# Varying a minibinder against a HicB-like antitoxin

The target is a protein from the Parcubacteria group containing a HicB-like antitoxin domain; the sequence shown may be just one domain of it. The binding site combines a helical surface, where hydrophobic side chains lie among charged ones, with a neighbouring loop and strand.

Target sequence: MREEVILSNQFKVIIERDEDGYFVASVPALPGCHTQAKTLPELMKRVKDAIKLCRLVAKKDARYREKIKRFAYEPSFIGIEFVTV

Starting 80-residue minibinder: ESLLMQVARAVIALMFPPRIRAEAERVVRENLDEIRREAREMAEEEPGPPSEDQLRTILATVVLHVLLRKGPGGYLRKNQ

Backbone model:
Amino acid sequence: MREEVILSNQFKVIIERDEDGYFVASVPALPGCHTQAKTLPELMKRVKDAIKLCRLVAKKDARYREKIKRFAYEPSFIGIEFVTV
Amino acid sequence: ESLLMQVARAVIALMFPPRIRAEAERVVRENLDEIRREAREMAEEEPGPPSEDQLRTILATVVLHVLLRKGPGGYLRKNQ
């Protein structure tokens, strides 16, 4: 269970755009794992680096591994709809 | 500037927005003894001296570990 998340080669990344136009990435499975960049290619490089580092912390720290277990459920994004009233 | 602080600034630049980087750096500076001690312990788990790349990886891991525990409180929980 906890080893499966630590050993995973794939992670879901939520990408948002903040009010200043930066792209912001967060990784739901890894608490505190986030970064930002002005371009998507740079963001993807940076989020890979952030994931790698958080995995190393998880390997060392049982408390961080327990936080990872709390994020075991991850809803899937399906879409955004506009509704006219 | 020391290797530790070079690595710490890189970790902070990667994972902390600019407005709280000064506080994150302060936390690192307040915990240098702990960071050095933990880094030495990790390095000693392997025979022989670490390569520069291994040392940078060890320092980054320990620095982030300290920041996740003792860094900006609200930021550690959120700002995702």
């Amino acid at each position: 269970m906890r080893e499966e998340v630590i050993l995973s080669n794939q992670f879901k990344v939520i990408i948002e755009r903040d009010e200043d136009g930066y792209f912001v990435a967060s990784v739901p499975a890894l608490p505190g794992c986030h970064t930002q960049a002005k371009t998507l290619p740079e963001l993807m490089k940076r989020v890979k680096d952030a994931i790698k580092l958080c995995r190393l912390v998880a390997k060392k720290d049982a408390r961080y591994r327990e936080k990872i277990k709390r994020f075991a459920y991850e809803p899937s994004f399906i879409g955004i709809e506009f509704v006219t009233v | 500037e020391s290797l530790l602080m070079q690595v710490a600034r890189a970790v902070i630049a990667l994972m902390f927005p600019p407005r709280i980087r000064a506080e994150a750096e302060r936390v690192v500076r307040e915990n240098l003894d702990e960071i050095r001690r933990e880094a030495r312990e990790m390095a000693e788990e392997e025979p022989g001296p670490p390569s520069e790349d291994q040392l940078r990886t060890i320092l980054a891991t320990v620095v982030l570990h300290v920041l996740l525990r003792k860094g900006p409180g609200g930021y550690l929980r959120k700002n995702q």

All structures and outcomes here are computed, not measured in an assay. Each variant is made from and compared with the template, the best design so far. Changes are always in the binder, and target residues are marked as such.

## 1. M15N

Q: Does the M15N variant still hold onto the target as well as before?

A: No, it is predicted to hold on far less well. M15, in the binder's first helix, makes a backbone hydrogen bond to target H34. Asparagine could keep that bond, yet no reliable pose emerges, suggesting that methionine's long nonpolar side chain matters.

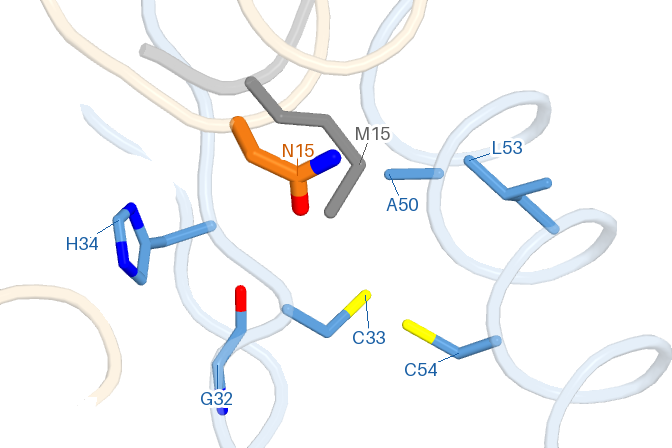
M15N near target H34, A50 and L53, with the old side chain gray, the new one orange and target residues blue. In every panel, a dashed line is a polar contact in that particular model; the text goes by what most predictions agree on, which may be fewer bonds.

## 2. K78V

Q: Were the binder to carry K78V, how would it fare against the target?

A: Likely better than the template. Neither residue at this loop position touches the target steadily. Binder L68 gains contact with target G32, but the contacts do not explain how. K78V joins the template.

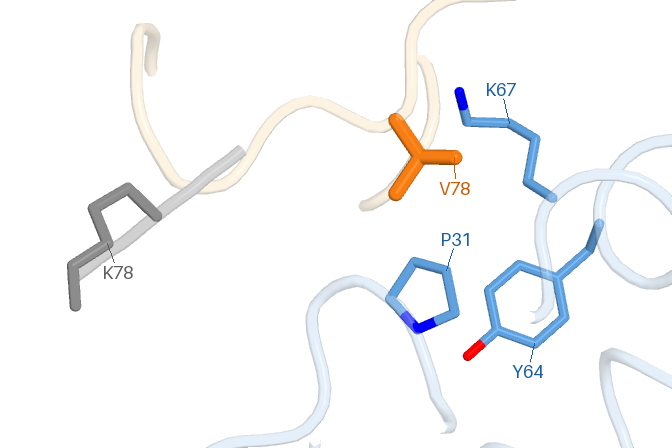
K78V near target P31, Y64 and K67, with the old binder laid onto the new pose.

## 3. M15A + L76G

Q: Any binding benefit from M15A + L76G?

A: None; the pair is a large predicted liability. In this template M15 also rests against target A50, and loop residue L76 against target H34. Both changes remove nonpolar bulk, and either could explain why the binder no longer docks convincingly.

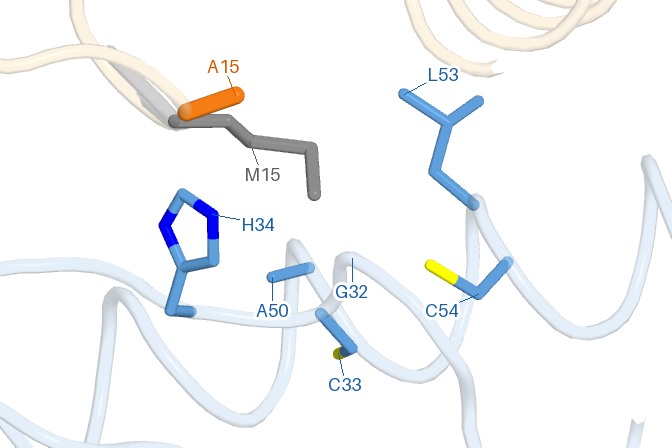
M15A near target H34, A50 and L53, laid onto the earlier pose.

## 4. M15T

Q: Which word fits the M15T variant's binding: stronger or weaker?

A: Weaker by far in the prediction, with no dependable pose. Short, branched threonine probably cannot match methionine's reach toward target A50, and it is less suited to a helix.

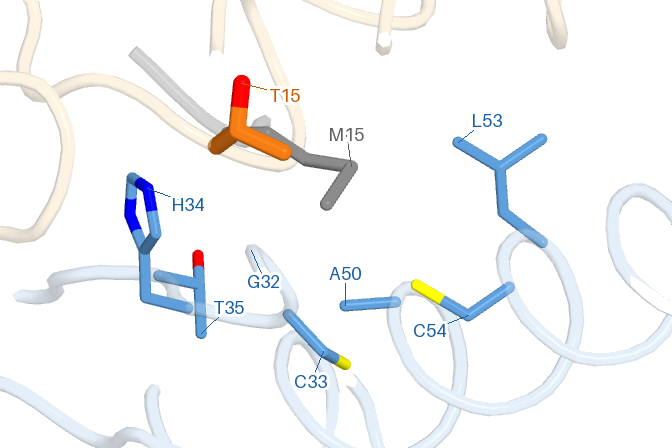
M15T beside target H34, T35 and A50.

## 5. T61V

Q: Does the T61V variant lose affinity for the target?

A: Yes, much predicted affinity is lost. T61, in the third helix, lies against target L56 and V57. Valine swaps a hydroxyl for a methyl group, keeps both contacts and adds target K60, so the contacts leave the loss unexplained.

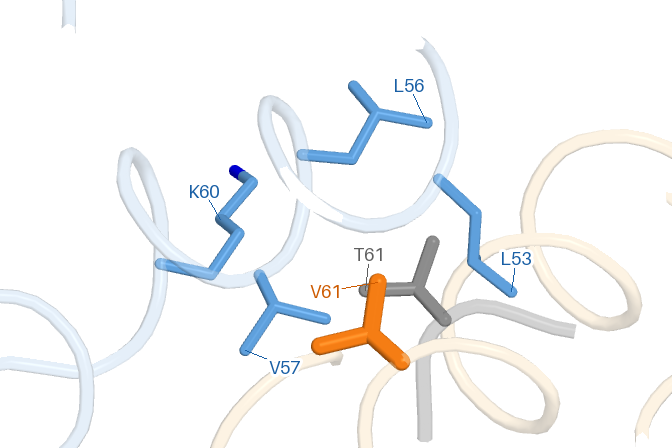
T61V beside target L56, V57 and K60.

## 6. L68Y

Q: How does L68Y affect recognition of the target?

A: Modelled recognition suffers badly. L68, in the third helix, nestles against target G32 and Y64, whereas tyrosine leaves the binder's placement uncertain. Its rigid ring and polar hydroxyl may fit this space poorly.

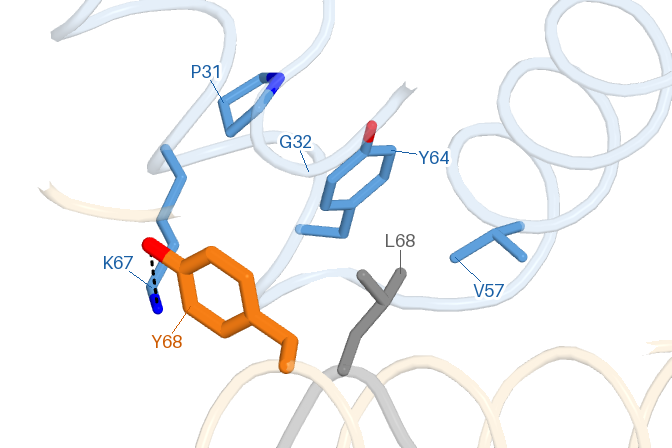
L68Y near target G32, Y64 and K67.

## 7. M15L + E38D

Q: With M15L + E38D, does the binder hold on as well as before?

A: No, its predicted hold is far weaker. L15 keeps the backbone bond to target H34 but leans on that residue instead of target A50. In the second helix, the shorter D38 forms a salt bridge with target R63, where E38 paired with target K60.

The pose shifts: binder E46 pairs with target K60, and binder H65 trades target V57 for R63. Binder T61 and L68 lose target L56 and G32, respectively. The lost packing may outweigh the gains, though neither change can be singled out.

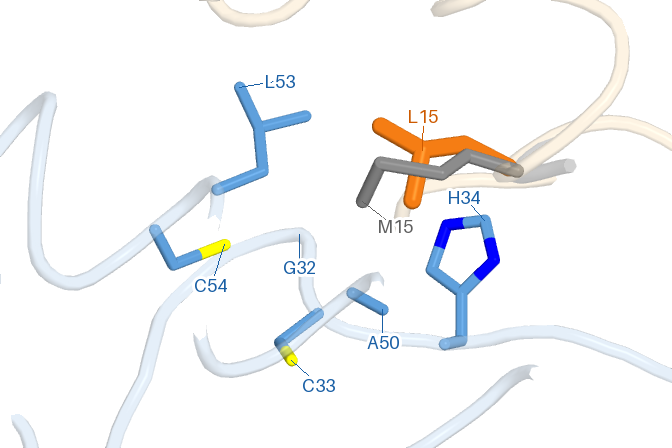
M15L beside target H34, A50 and L53.

## 8. M42E

Q: How would a binder carrying M42E fare relative to the template?

A: Likely far worse. M42, in the second helix, lies against target K60. Glutamate offers an opposite charge, yet no credible complex forms. Nonpolar contact with the lysine's hydrocarbon stem may be what this position needs.

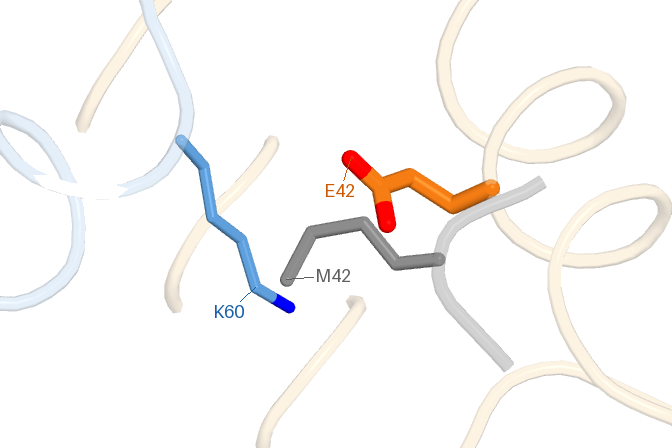
M42E beside target K60.

## 9. L68S

Q: Is there any binding benefit from L68S?

A: None; it is a serious predicted liability, leaving the pose unresolved. Small, polar serine probably cannot fill leucine's place against target G32 and Y64. Together with L68Y, this suggests a need for a medium-sized nonpolar side chain.

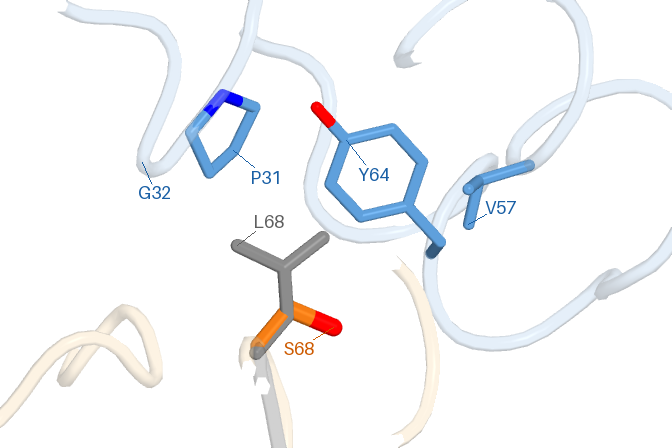
L68S near target G32 and Y64, laid onto the earlier pose.

## 10. A13T + M42V

Q: Is binding stronger or weaker with A13T + M42V?

A: Much weaker, as computed, with no settled pose. A13, in the first helix, makes a backbone hydrogen bond to target R46, while M42 meets target K60. Both replacements branch close to the backbone and may strain their helices, but their effects cannot be separated.

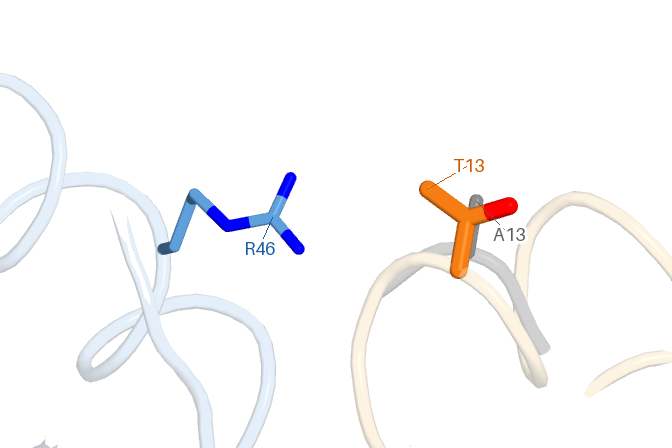
A13T beside target R46.

## 11. A13E + A60G

Q: Does A13E + A60G cost the binder affinity?

A: No, it gains predicted affinity. E13 keeps the backbone bond to target R46 and adds a salt bridge with it. In the third helix, G60 only grazes target L53, which alanine pressed against. Binder Y75 gains contact with target G32 and a hydrogen bond to target H34. The charge pair plausibly helps, but neither change is tested alone. Both enter the template.

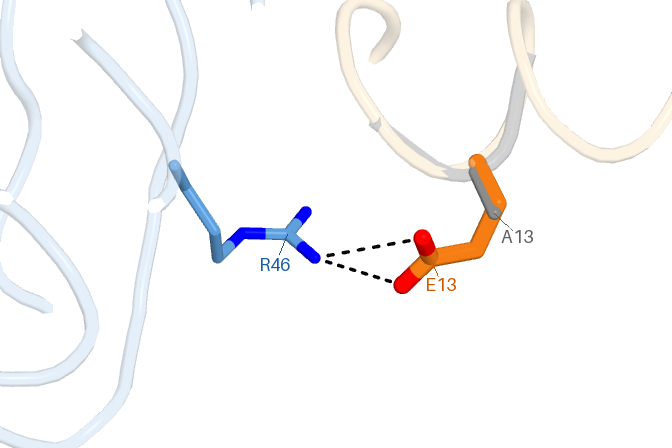
A13E beside target R46.

## 12. T61W + H65L

Q: What does T61W + H65L do to recognition?

A: Predicted recognition suffers greatly, and no trustworthy pose remains. Binder T61 touches target L56 and V57; binder H65, one turn along, touches target V57 and D61 and hydrogen-bonds to the latter. Bulky tryptophan may crowd the interface, though leucine could also contribute.

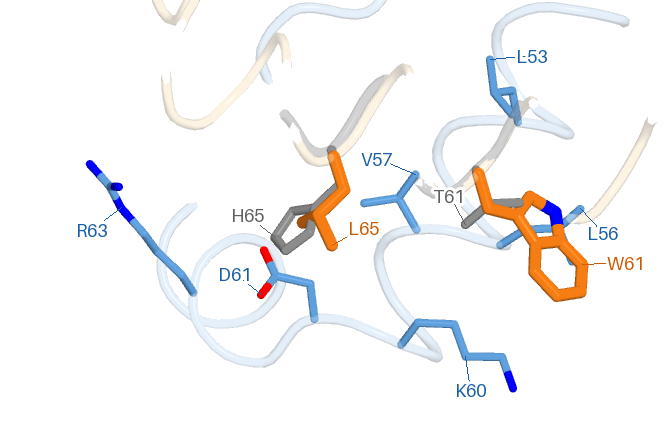
T61W + H65L facing target L56, V57, K60 and D61.

## 13. E13Y + Y75N

Q: Does the E13Y + Y75N variant keep the template's hold on the target?

A: No, it is expected to hold far less well, and it finds no clear pose. Tyrosine lacks the charge that pairs E13 with target R46, and asparagine lacks the ring that loop residue Y75 sets against target G32 and H34. Either loss could matter.

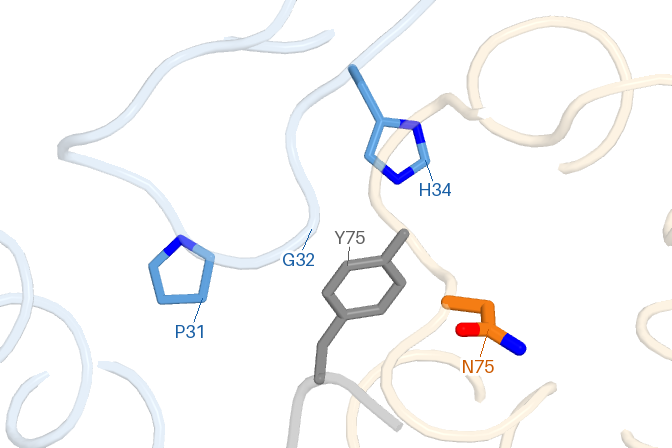
Y75N near target P31, G32 and H34, laid onto the earlier pose.

## 14. E38A + L68F

Q: Were the binder to carry E38A + L68F, how would it fare?

A: Likely far worse than the template. A38 loses the salt bridge to target K60. F68 reaches target P31, G32, Y64 and K67, where this template's leucine meets only target Y64.

The pose moves: binder F16 gains a backbone bond to target Q36, and binder L64 meets target G32 and Y64. Meanwhile binder M15, M42 and T61 lose target A50, K60 and L56, respectively. The larger ring, the missing charge or both may unseat the binder.

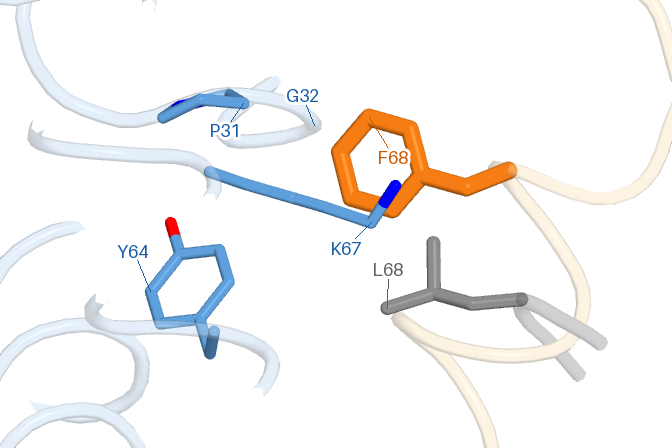
L68F near target P31, G32, Y64 and K67, with the old binder laid onto the new pose.

## 15. M15E

Q: Does M15E bring any binding benefit?

A: None; it is a major liability in the prediction, with no reliable docking. Glutamate approaches methionine's length but probably brings a charge into the nonpolar contact with target A50.

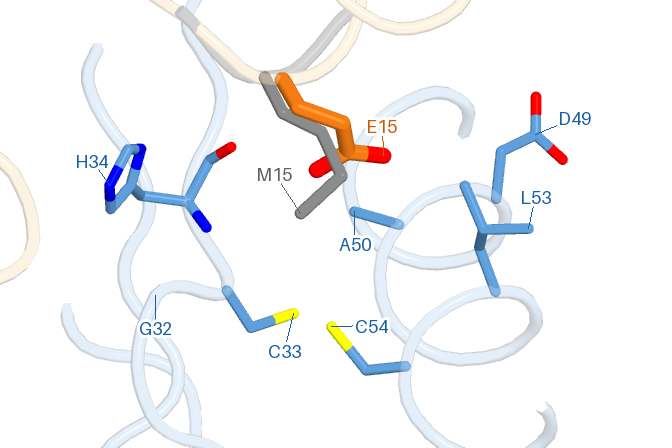
M15E near target H34, D49 and A50, laid onto the earlier pose.

## 16. H65A

Q: Stronger or weaker: which describes binding with H65A?

A: Stronger, as modelled. Alanine keeps contact with target V57 but gives up histidine's packing and hydrogen bond with target D61, which now forms a salt bridge with binder R69. The smaller side chain may make room for that pairing. Binder Y75 loses its contact with target G32 and its hydrogen bond to target H34. H65A is carried forward.

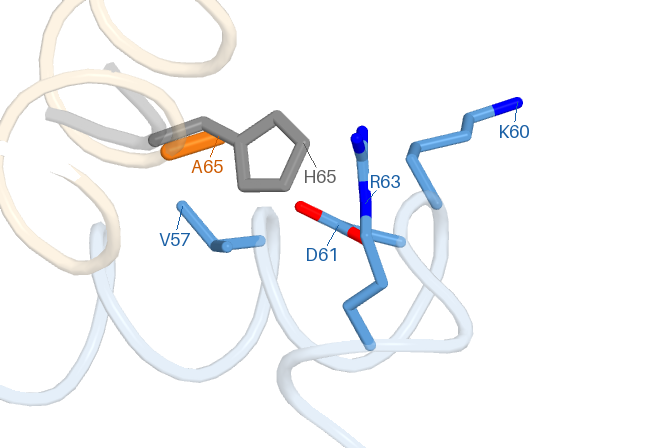
H65A near target V57, D61 and R63.

## 17. L76I

Q: Does the L76I variant lose affinity?

A: No, predicted affinity is about the same. In this template, neither of these similar side chains makes lasting contact with the target from the loop. The template keeps leucine.

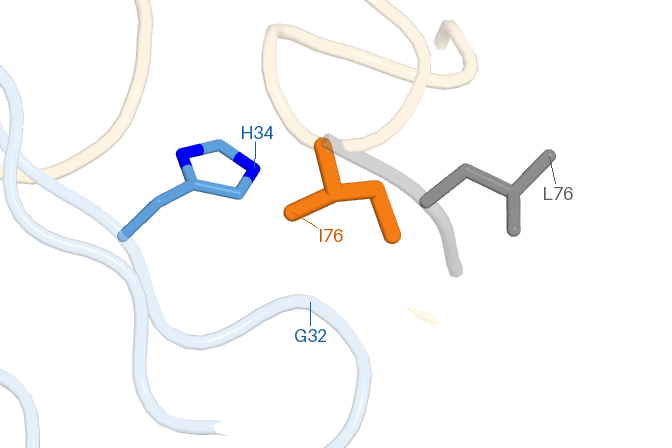
L76I near target G32 and H34.

## 18. L14A

Q: What effect does L14A have on recognition of the target?

A: Computed recognition falls sharply, with no convincing pose. L14, in the first helix, makes backbone hydrogen bonds to target T35 and R46 and fits against target R46, D49 and A50. Alanine probably leaves that space underfilled.

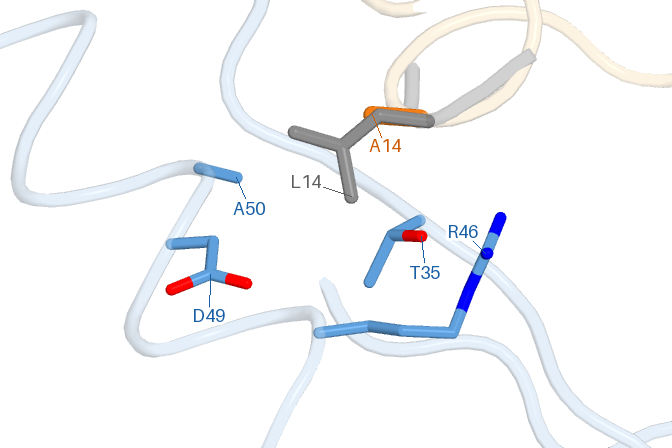
L14A near target T35, R46, D49 and A50, laid onto the earlier pose.

## The best design

The best design carries A13E + A60G + H65A + K78V and is predicted to bind far better than the start, with a confidently modelled interface.

Its sequence: ESLLMQVARAVIELMFPPRIRAEAERVVRENLDEIRREAREMAEEEPGPPSEDQLRTILGTVVLAVLLRKGPGGYLRVNQ

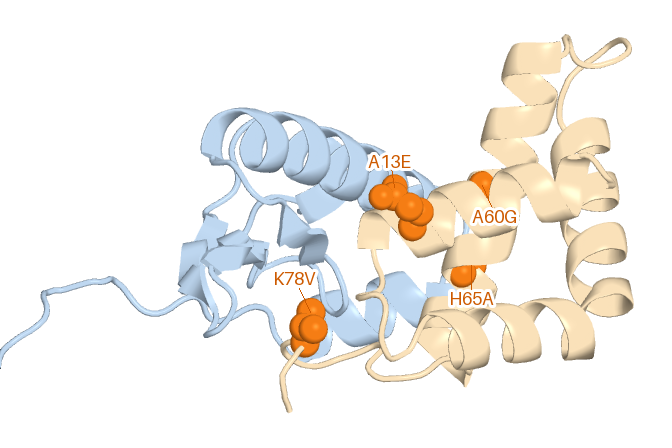
The whole final complex, with the target pale blue, the binder pale orange and side chains that differ from the start as orange spheres.

## What this target wants

The predictions favor a closely fitted nonpolar core. Binder L14 and M15 meet target A50 and make backbone bonds to the target strand. Binder V11, T61, L64 and A65 cover the target patch of L53, C54, L56 and V57, although V11 and L64 are never varied. Methionine is favored at binder position 42, against target K60, and leucine at 68, against target G32 and Y64.

Around this core, the predictions favor complementary charges: binder E13, E38 and E45 pair with target R46, R63 and K60, respectively. Binder R69 pairs with target D61 when a small alanine occupies binder position 65.

In the binder, they argue against shrinking L14, making M15 polar or charged, putting glutamate at 42, or replacing L68 with a small polar or bulky aromatic residue. Even the similarly shaped valine is disfavored in place of T61. Added contacts alone do not ensure better predicted binding, particularly when the pose shifts and established packing is lost.